Designing a nanobody against carbon monoxide dehydrogenase

The target is carbon monoxide dehydrogenase from Alphaproteobacteria, possibly a single domain of it.

Target sequence: MQIEQSFTVNAPRSRVWTLIRDPEQMITCVPGCESIEETGPDTYKAAVVVSVGPIKARFSMTIKVIEETIMEYVRTESKGEEGSRASVVQAISDMRLTDTPEGGTEIHYSSTVEISGRLGRYGSGMMKKIATKLAAKFEDSFRAMAEKQEEVC

Starting nanobody, numbered sequentially along the chain: QVQLVESGGGLVQAGDSLRLSCAASGLTGSPLYMGWFRQAPGREREFVASIMRNGNPSYGTDSVKGRFAISRDNAKNTMYLQMNSLKPEDTAVYYCAALGRDSSGRLDLYWGQGTQVTVSS

All structures and effects described here are computed predictions, not experimental measurements.

The first variant puts asparagine in place of the binder's Arg53, a CDR2 residue that forms a salt bridge with target Glu38. Computed binding goes down. The model cannot place this variant reliably, which suggests that the starting interface leans on the charge pair.

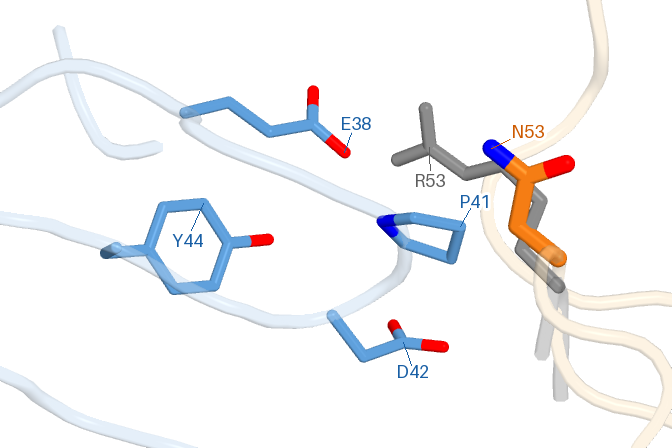
Asparagine in place of Arg53 near target Glu38, Pro41 and Asp42, with the old side chain gray, the new one orange and target residues blue. Only one of the repeated predictions is pictured each time, with dashes for its possible hydrogen bonds; a bond that most other predictions lack is treated as absent in the text.

Again from the starting design, threonine replaces Asp108 in CDR3, which only grazes target Thr18. The substitution is predicted to impair binding. No dependable binding arrangement emerges, and so faint a contact does not explain why.

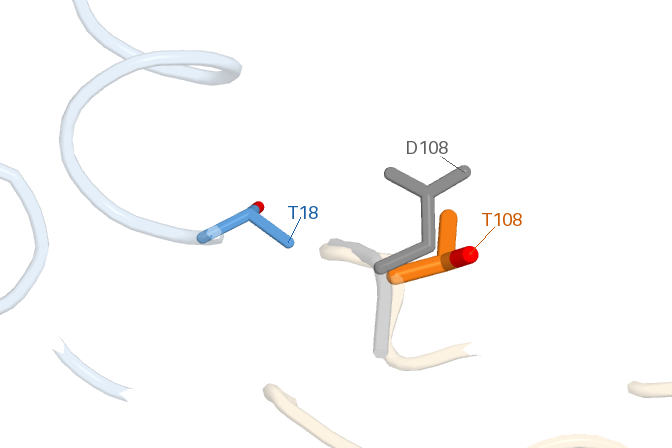
Threonine in place of Asp108, beside target Thr18.

The next variant has proline in place of Tyr33 in CDR1, alanine in place of Ser58 in CDR2 and isoleucine in place of Leu109 in CDR3. Tyr33 hydrogen-bonds to target Glu68 and rests against it and Ile70, Ser58 brushes target Glu68 and Thr69, and Leu109 meets target Met71. Computed binding goes up sharply, and this variant becomes the running best. Pro33 keeps the packing without the hydrogen bond, Ala58 remains peripheral, and Ile109 adds target Ser14 and Trp17. Binder Phe37, Phe47 and Ser50 gain contacts with target Met71, Glu72 and Thr69, respectively. The nanobody may sit more snugly, though no one substitution can be credited.

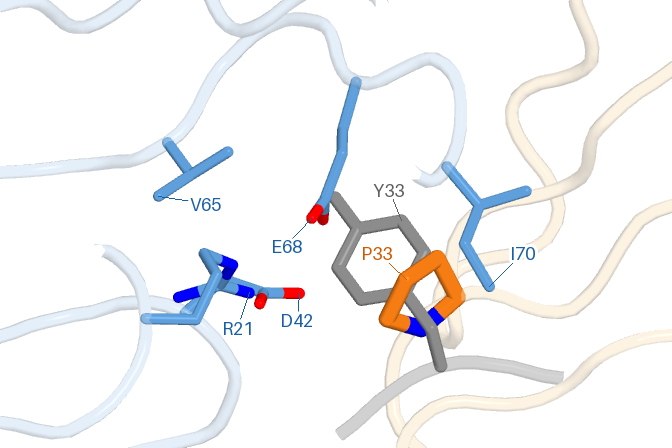
Proline in place of Tyr33, with target Glu68 and Ile70.

On this background, arginine replaces Pro33, while in CDR3 leucine replaces Ala97, valine replaces Leu99 and threonine replaces Asp108. On the target, Pro33 contacts Glu68 and Ile70, Leu99 contacts Arg21, and Ala97 and Asp108 skim Ile70 and Thr18. The set is predicted to diminish binding greatly. Arg33 forms salt bridges with target Asp42 and Glu68 but approaches the positive Arg21. Leu97 reaches target Ile70, Val99 trades Arg21 for Trp17, and binder Ser50 loses its hydrogen bond to the Ile70 backbone. Repulsion and the lost bond may outweigh the new charge pairs.

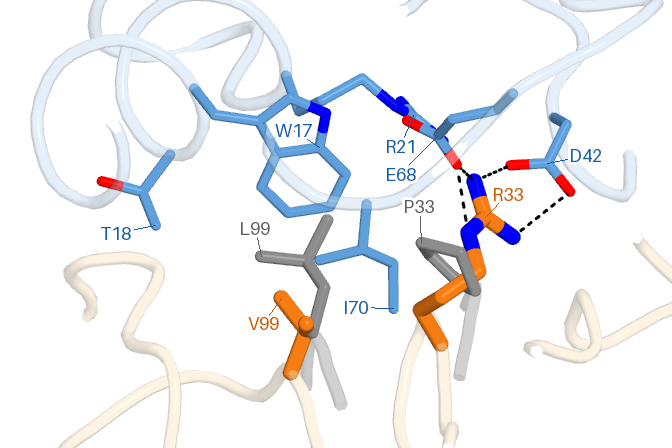
Arginine in place of Pro33 and valine in place of Leu99, with target Trp17, Arg21, Asp42 and Glu68.

Another variant combines arginine in place of Asn56 in CDR2, tyrosine in place of Ala58, valine in place of Ala98 in CDR3 and glutamine in place of Asp108. Asn56 hydrogen-bonds to the backbone of target Ile66, whereas the other three touch the target only lightly. Computed binding goes down. Arg56 makes no such bond, and Tyr58's new contact with target Glu67 apparently fails to compensate.

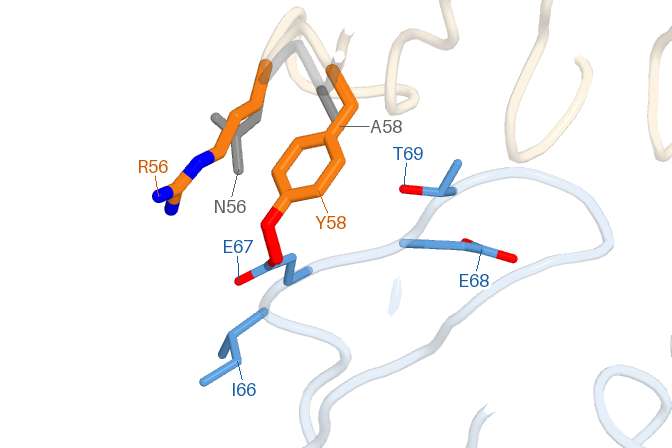
Tyrosine in place of Ala58 and arginine in place of Asn56, along target Ile66 to Thr69.

Within CDR3, histidine next replaces Leu99, tyrosine replaces Arg106 and phenylalanine replaces Leu107. Both leucines lie against target Arg21, Leu107 also meets Asp22, and Arg106 has no lasting partner. A large drop in computed binding follows. His99 hydrogen-bonds to target Trp17 and Phe107 adds Thr18, but binder Pro33 loses its packing with Glu68 and Ile70. The rings may pry the nanobody away from that part of the target.

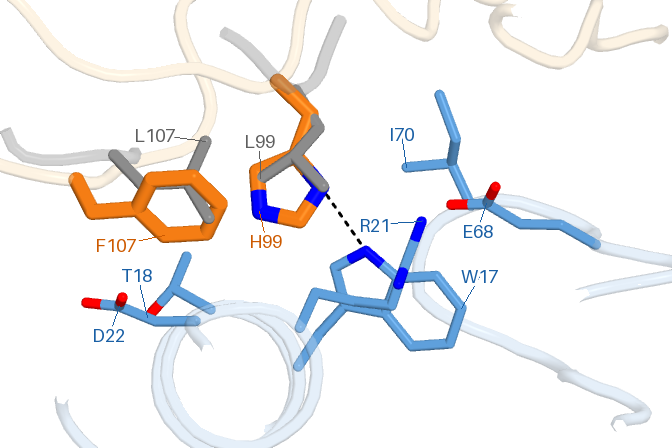
Histidine in place of Leu99 and phenylalanine in place of Leu107, with target Trp17, Thr18, Arg21 and Asp22.

Phenylalanine in place of Leu107 is then joined by serine in place of Gly35 in CDR1, arginine in place of Ser50 in CDR2 and isoleucine in place of Leu99. The leucines contact target Arg21 as before, Gly35 grazes target Ile70, and Ser50 bonds to the Ile70 backbone while touching Thr69. This combination is predicted to impair binding. Arg50 bonds to the backbone of target Glu68 instead, and although Ile99 reaches Ile70, binder Phe37 loses both Ile70 and Met71. The long arginine may fit poorly where serine sat close to the target chain.

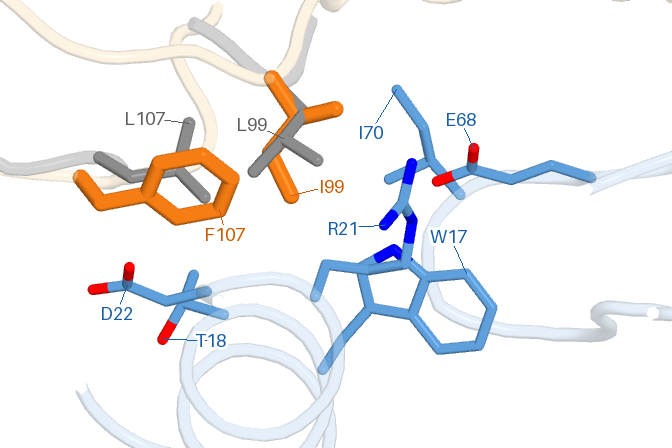
Isoleucine in place of Leu99 and phenylalanine in place of Leu107, with target Thr18, Arg21, Asp22 and Ile70.

In CDR1, serines replace Gly29 and Leu32, and aspartate replaces Pro33. Gly29 has no stable contact, Leu32 brushes target Arg21 and Asp42, and Pro33 lies against target Glu68 and Ile70. Computed binding goes down. Asp33 bonds to the Ile70 backbone, but binder Ser50 ceases to, and the new negative charge sits near Glu68. Repulsion between the two acids is a plausible contributor.

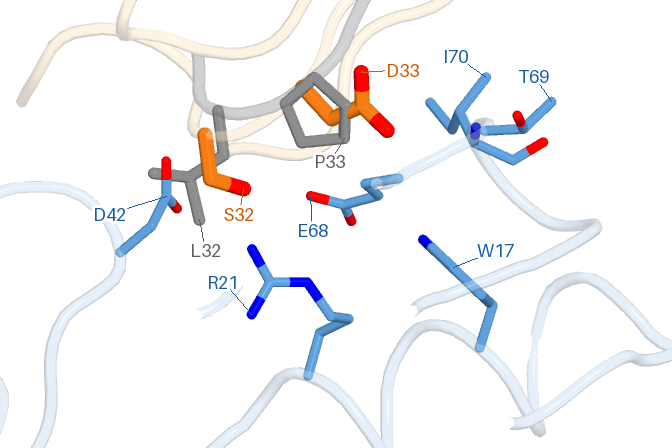
Aspartate in place of Pro33 and serine in place of Leu32, with target Arg21, Asp42, Glu68 and Ile70.

The following variant has leucine in place of Pro33, arginine in place of Met52 in CDR2 and alanine in place of Leu99. Met52 stretches along the target strand from Val65 to Glu68, while Pro33 covers Glu68 and Ile70 and Leu99 meets Arg21. The substitutions are predicted to diminish binding. Arg52 gains a salt bridge with target Asp42 and backbone bonds to Val65 and Ile66, but gives up Glu67 and Glu68. Leu33 and Ala99 reach target Trp17, Ala99 leaves Arg21, and binder Ser50 again loses its hydrogen bond. The new polar contacts seem not to repay these losses.

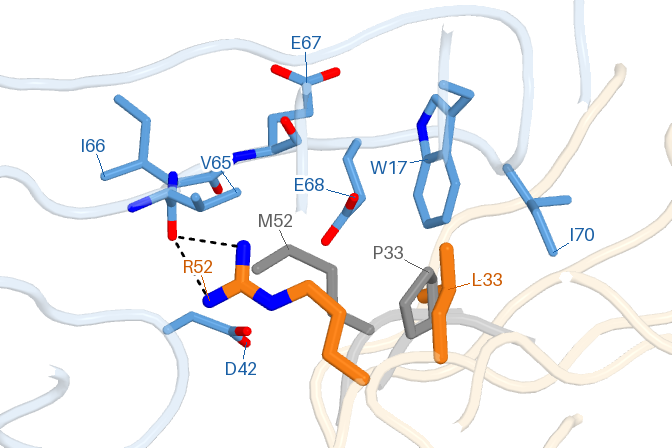
Arginine in place of Met52 and leucine in place of Pro33, with target Asp42, Val65 to Glu68, and Ile70.

Isoleucine alone now replaces Pro33, the neighbor of target Glu68 and Ile70. This is predicted to improve binding, and the variant becomes the running best. Ile33 keeps both contacts and adds target Thr69. Binder Phe47 and Ser50 shift their packing onto Ile70, and Leu32 settles against Arg21. A branched, uncharged side chain probably fills this site more completely while leaving Ser50's hydrogen bond intact.

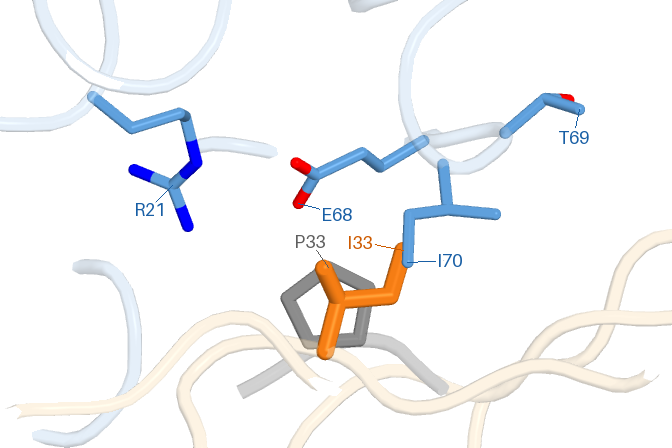
Isoleucine in place of Pro33, with target Glu68, Thr69 and Ile70.

With Ile33 retained, valine replaces Ser50, which both packs against target Ile70 and bonds to its backbone. Computed binding goes down steeply. Val50 still touches Ile70 but has no hydroxyl for the bond, and the binder's framework residues Phe37 and Phe47 lose Met71 and Ile70, respectively. Because the substitution stands alone, it is good evidence that this position favors a small hydrogen-bonding side chain.

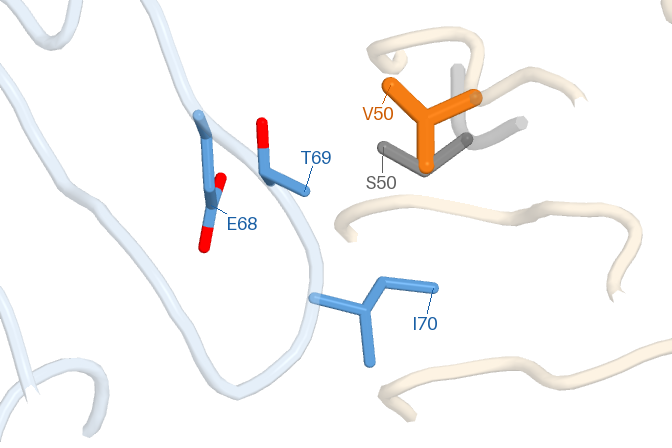
Valine in place of Ser50, with target Glu68 to Ile70.

Asparagine in place of Arg53 is now tested on the running best, where the arginine pairs with target Glu38 and Asp42, touches Pro41 and lies near the like-charged Arg21. Computed binding is essentially unchanged, and the substitution is not kept. Asn53 retains only Pro41, while binder Arg101 in CDR3 switches its salt bridge from target Asp22 to Glu38. That switch and the relief of repulsion may offset the loss, showing how a substitution's cost can depend on its background.

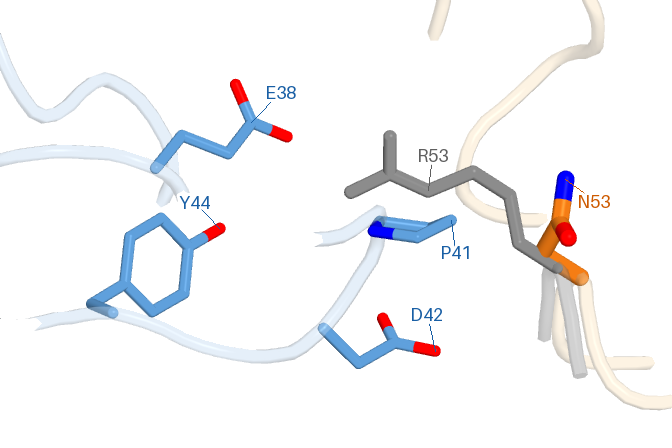
Asparagine in place of Arg53, with target Glu38, Pro41 and Asp42.

Phenylalanine next replaces Leu99, which rests against target Arg21. The substitution is predicted to impair binding. The ring contacts target Trp17 and Thr18 as well as Arg21, but binder Leu32 loses Arg21 and Arg101 loses its salt bridge with Asp22. The extra bulk probably displaces neighboring loops.

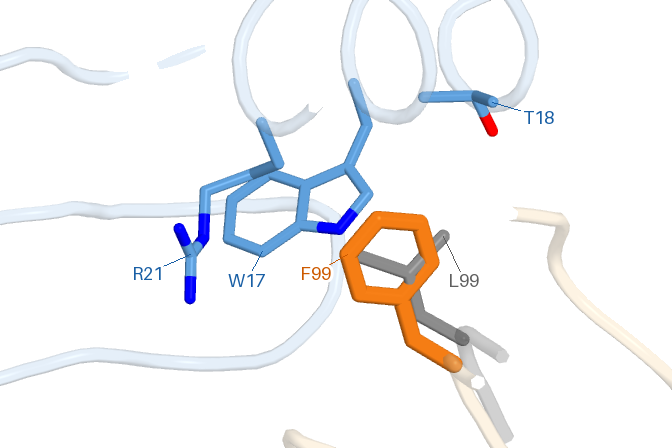
Phenylalanine in place of Leu99, with target Trp17, Thr18 and Arg21.

A further variant carries glutamate in place of Ser50, methionine in place of Ala98 and arginine in place of Leu107. Ser50 bonds to target Ile70, Ala98 skims the same residue, and Leu107 lies against target Arg21 and Asp22. Computed binding goes down markedly. With no trustworthy model of the complex, new contacts cannot be assigned, but losing the serine and bringing a positive charge toward Arg21 are both plausible causes.

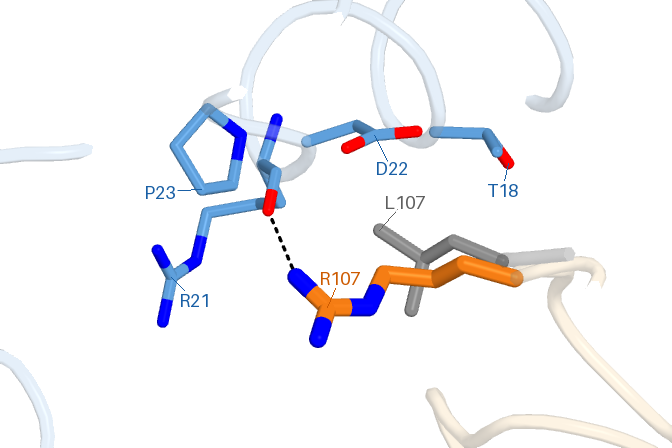
Arginine in place of Leu107, with target Arg21 and Asp22.

Tyrosine in place of Leu32 and asparagine in place of Arg53 are then combined with a return to serine in place of Ala58 and leucine in place of Ile109. On the target, Leu32 contacts Arg21, Arg53 pairs with Glu38 and Asp42, Ala58 meets Thr69, and Ile109 touches Ser14, Trp17 and Met71. Together these are predicted to boost binding, and all four are kept. Tyr32 hydrogen-bonds to target Glu38 and packs against it and Pro41, Asn53 touches Pro41, and Ser58 hydrogen-bonds to Thr69. Leu109 keeps only Met71, and binder Arg101 again moves to Glu38. Since Asn53 alone is neutral here, the two new hydrogen bonds are likely contributors, though neither is tested separately.

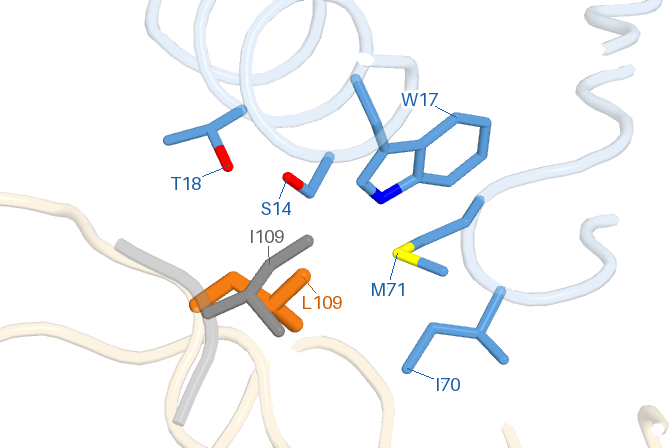
Leucine in place of Ile109, with target Ser14, Trp17 and Met71.

This variant is the best overall, with predicted binding far above that of the start and a confidently modelled interface. Its net substitutions are Tyr32, Ile33 and Asn53.

Final nanobody: QVQLVESGGGLVQAGDSLRLSCAASGLTGSPYIMGWFRQAPGREREFVASIMNNGNPSYGTDSVKGRFAISRDNAKNTMYLQMNSLKPEDTAVYYCAALGRDSSGRLDLYWGQGTQVTVSS

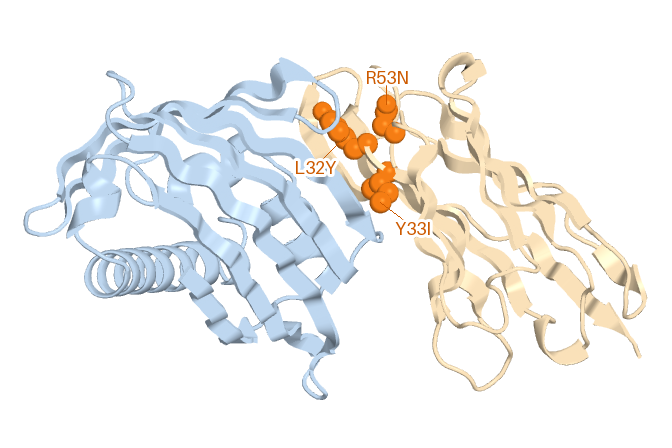
The final complex, with the target pale blue, the binder pale orange and the side chains that differ from the start as orange spheres.

The predictions favor a binder that closely covers the target from Val65 to Met71. That means a branched hydrophobic residue such as isoleucine at binder position 33, serine at 50 bonding to the Ile70 backbone, methionine at 52 along the strand, and a hydroxyl at 58 for Thr69. Binder Phe37, Phe47, Leu109 and Trp111 supply nonpolar cover for target Ile70 and Met71. On the flanks, the predictions favor leucines at 99 and 107 against target Arg21, and Tyr32 and Arg101 engaging target Glu38, an arrangement in which position 53 needs no charge.

They disfavor replacing Ser50 or putting phenylalanine at 99. Charged residues at 33 and arginine at 52 or 107 also look unpromising, although these are seen only alongside other substitutions. Throughout, added contacts tend not to raise computed binding when they cost the hydrogen bond or the packing around target Ile70.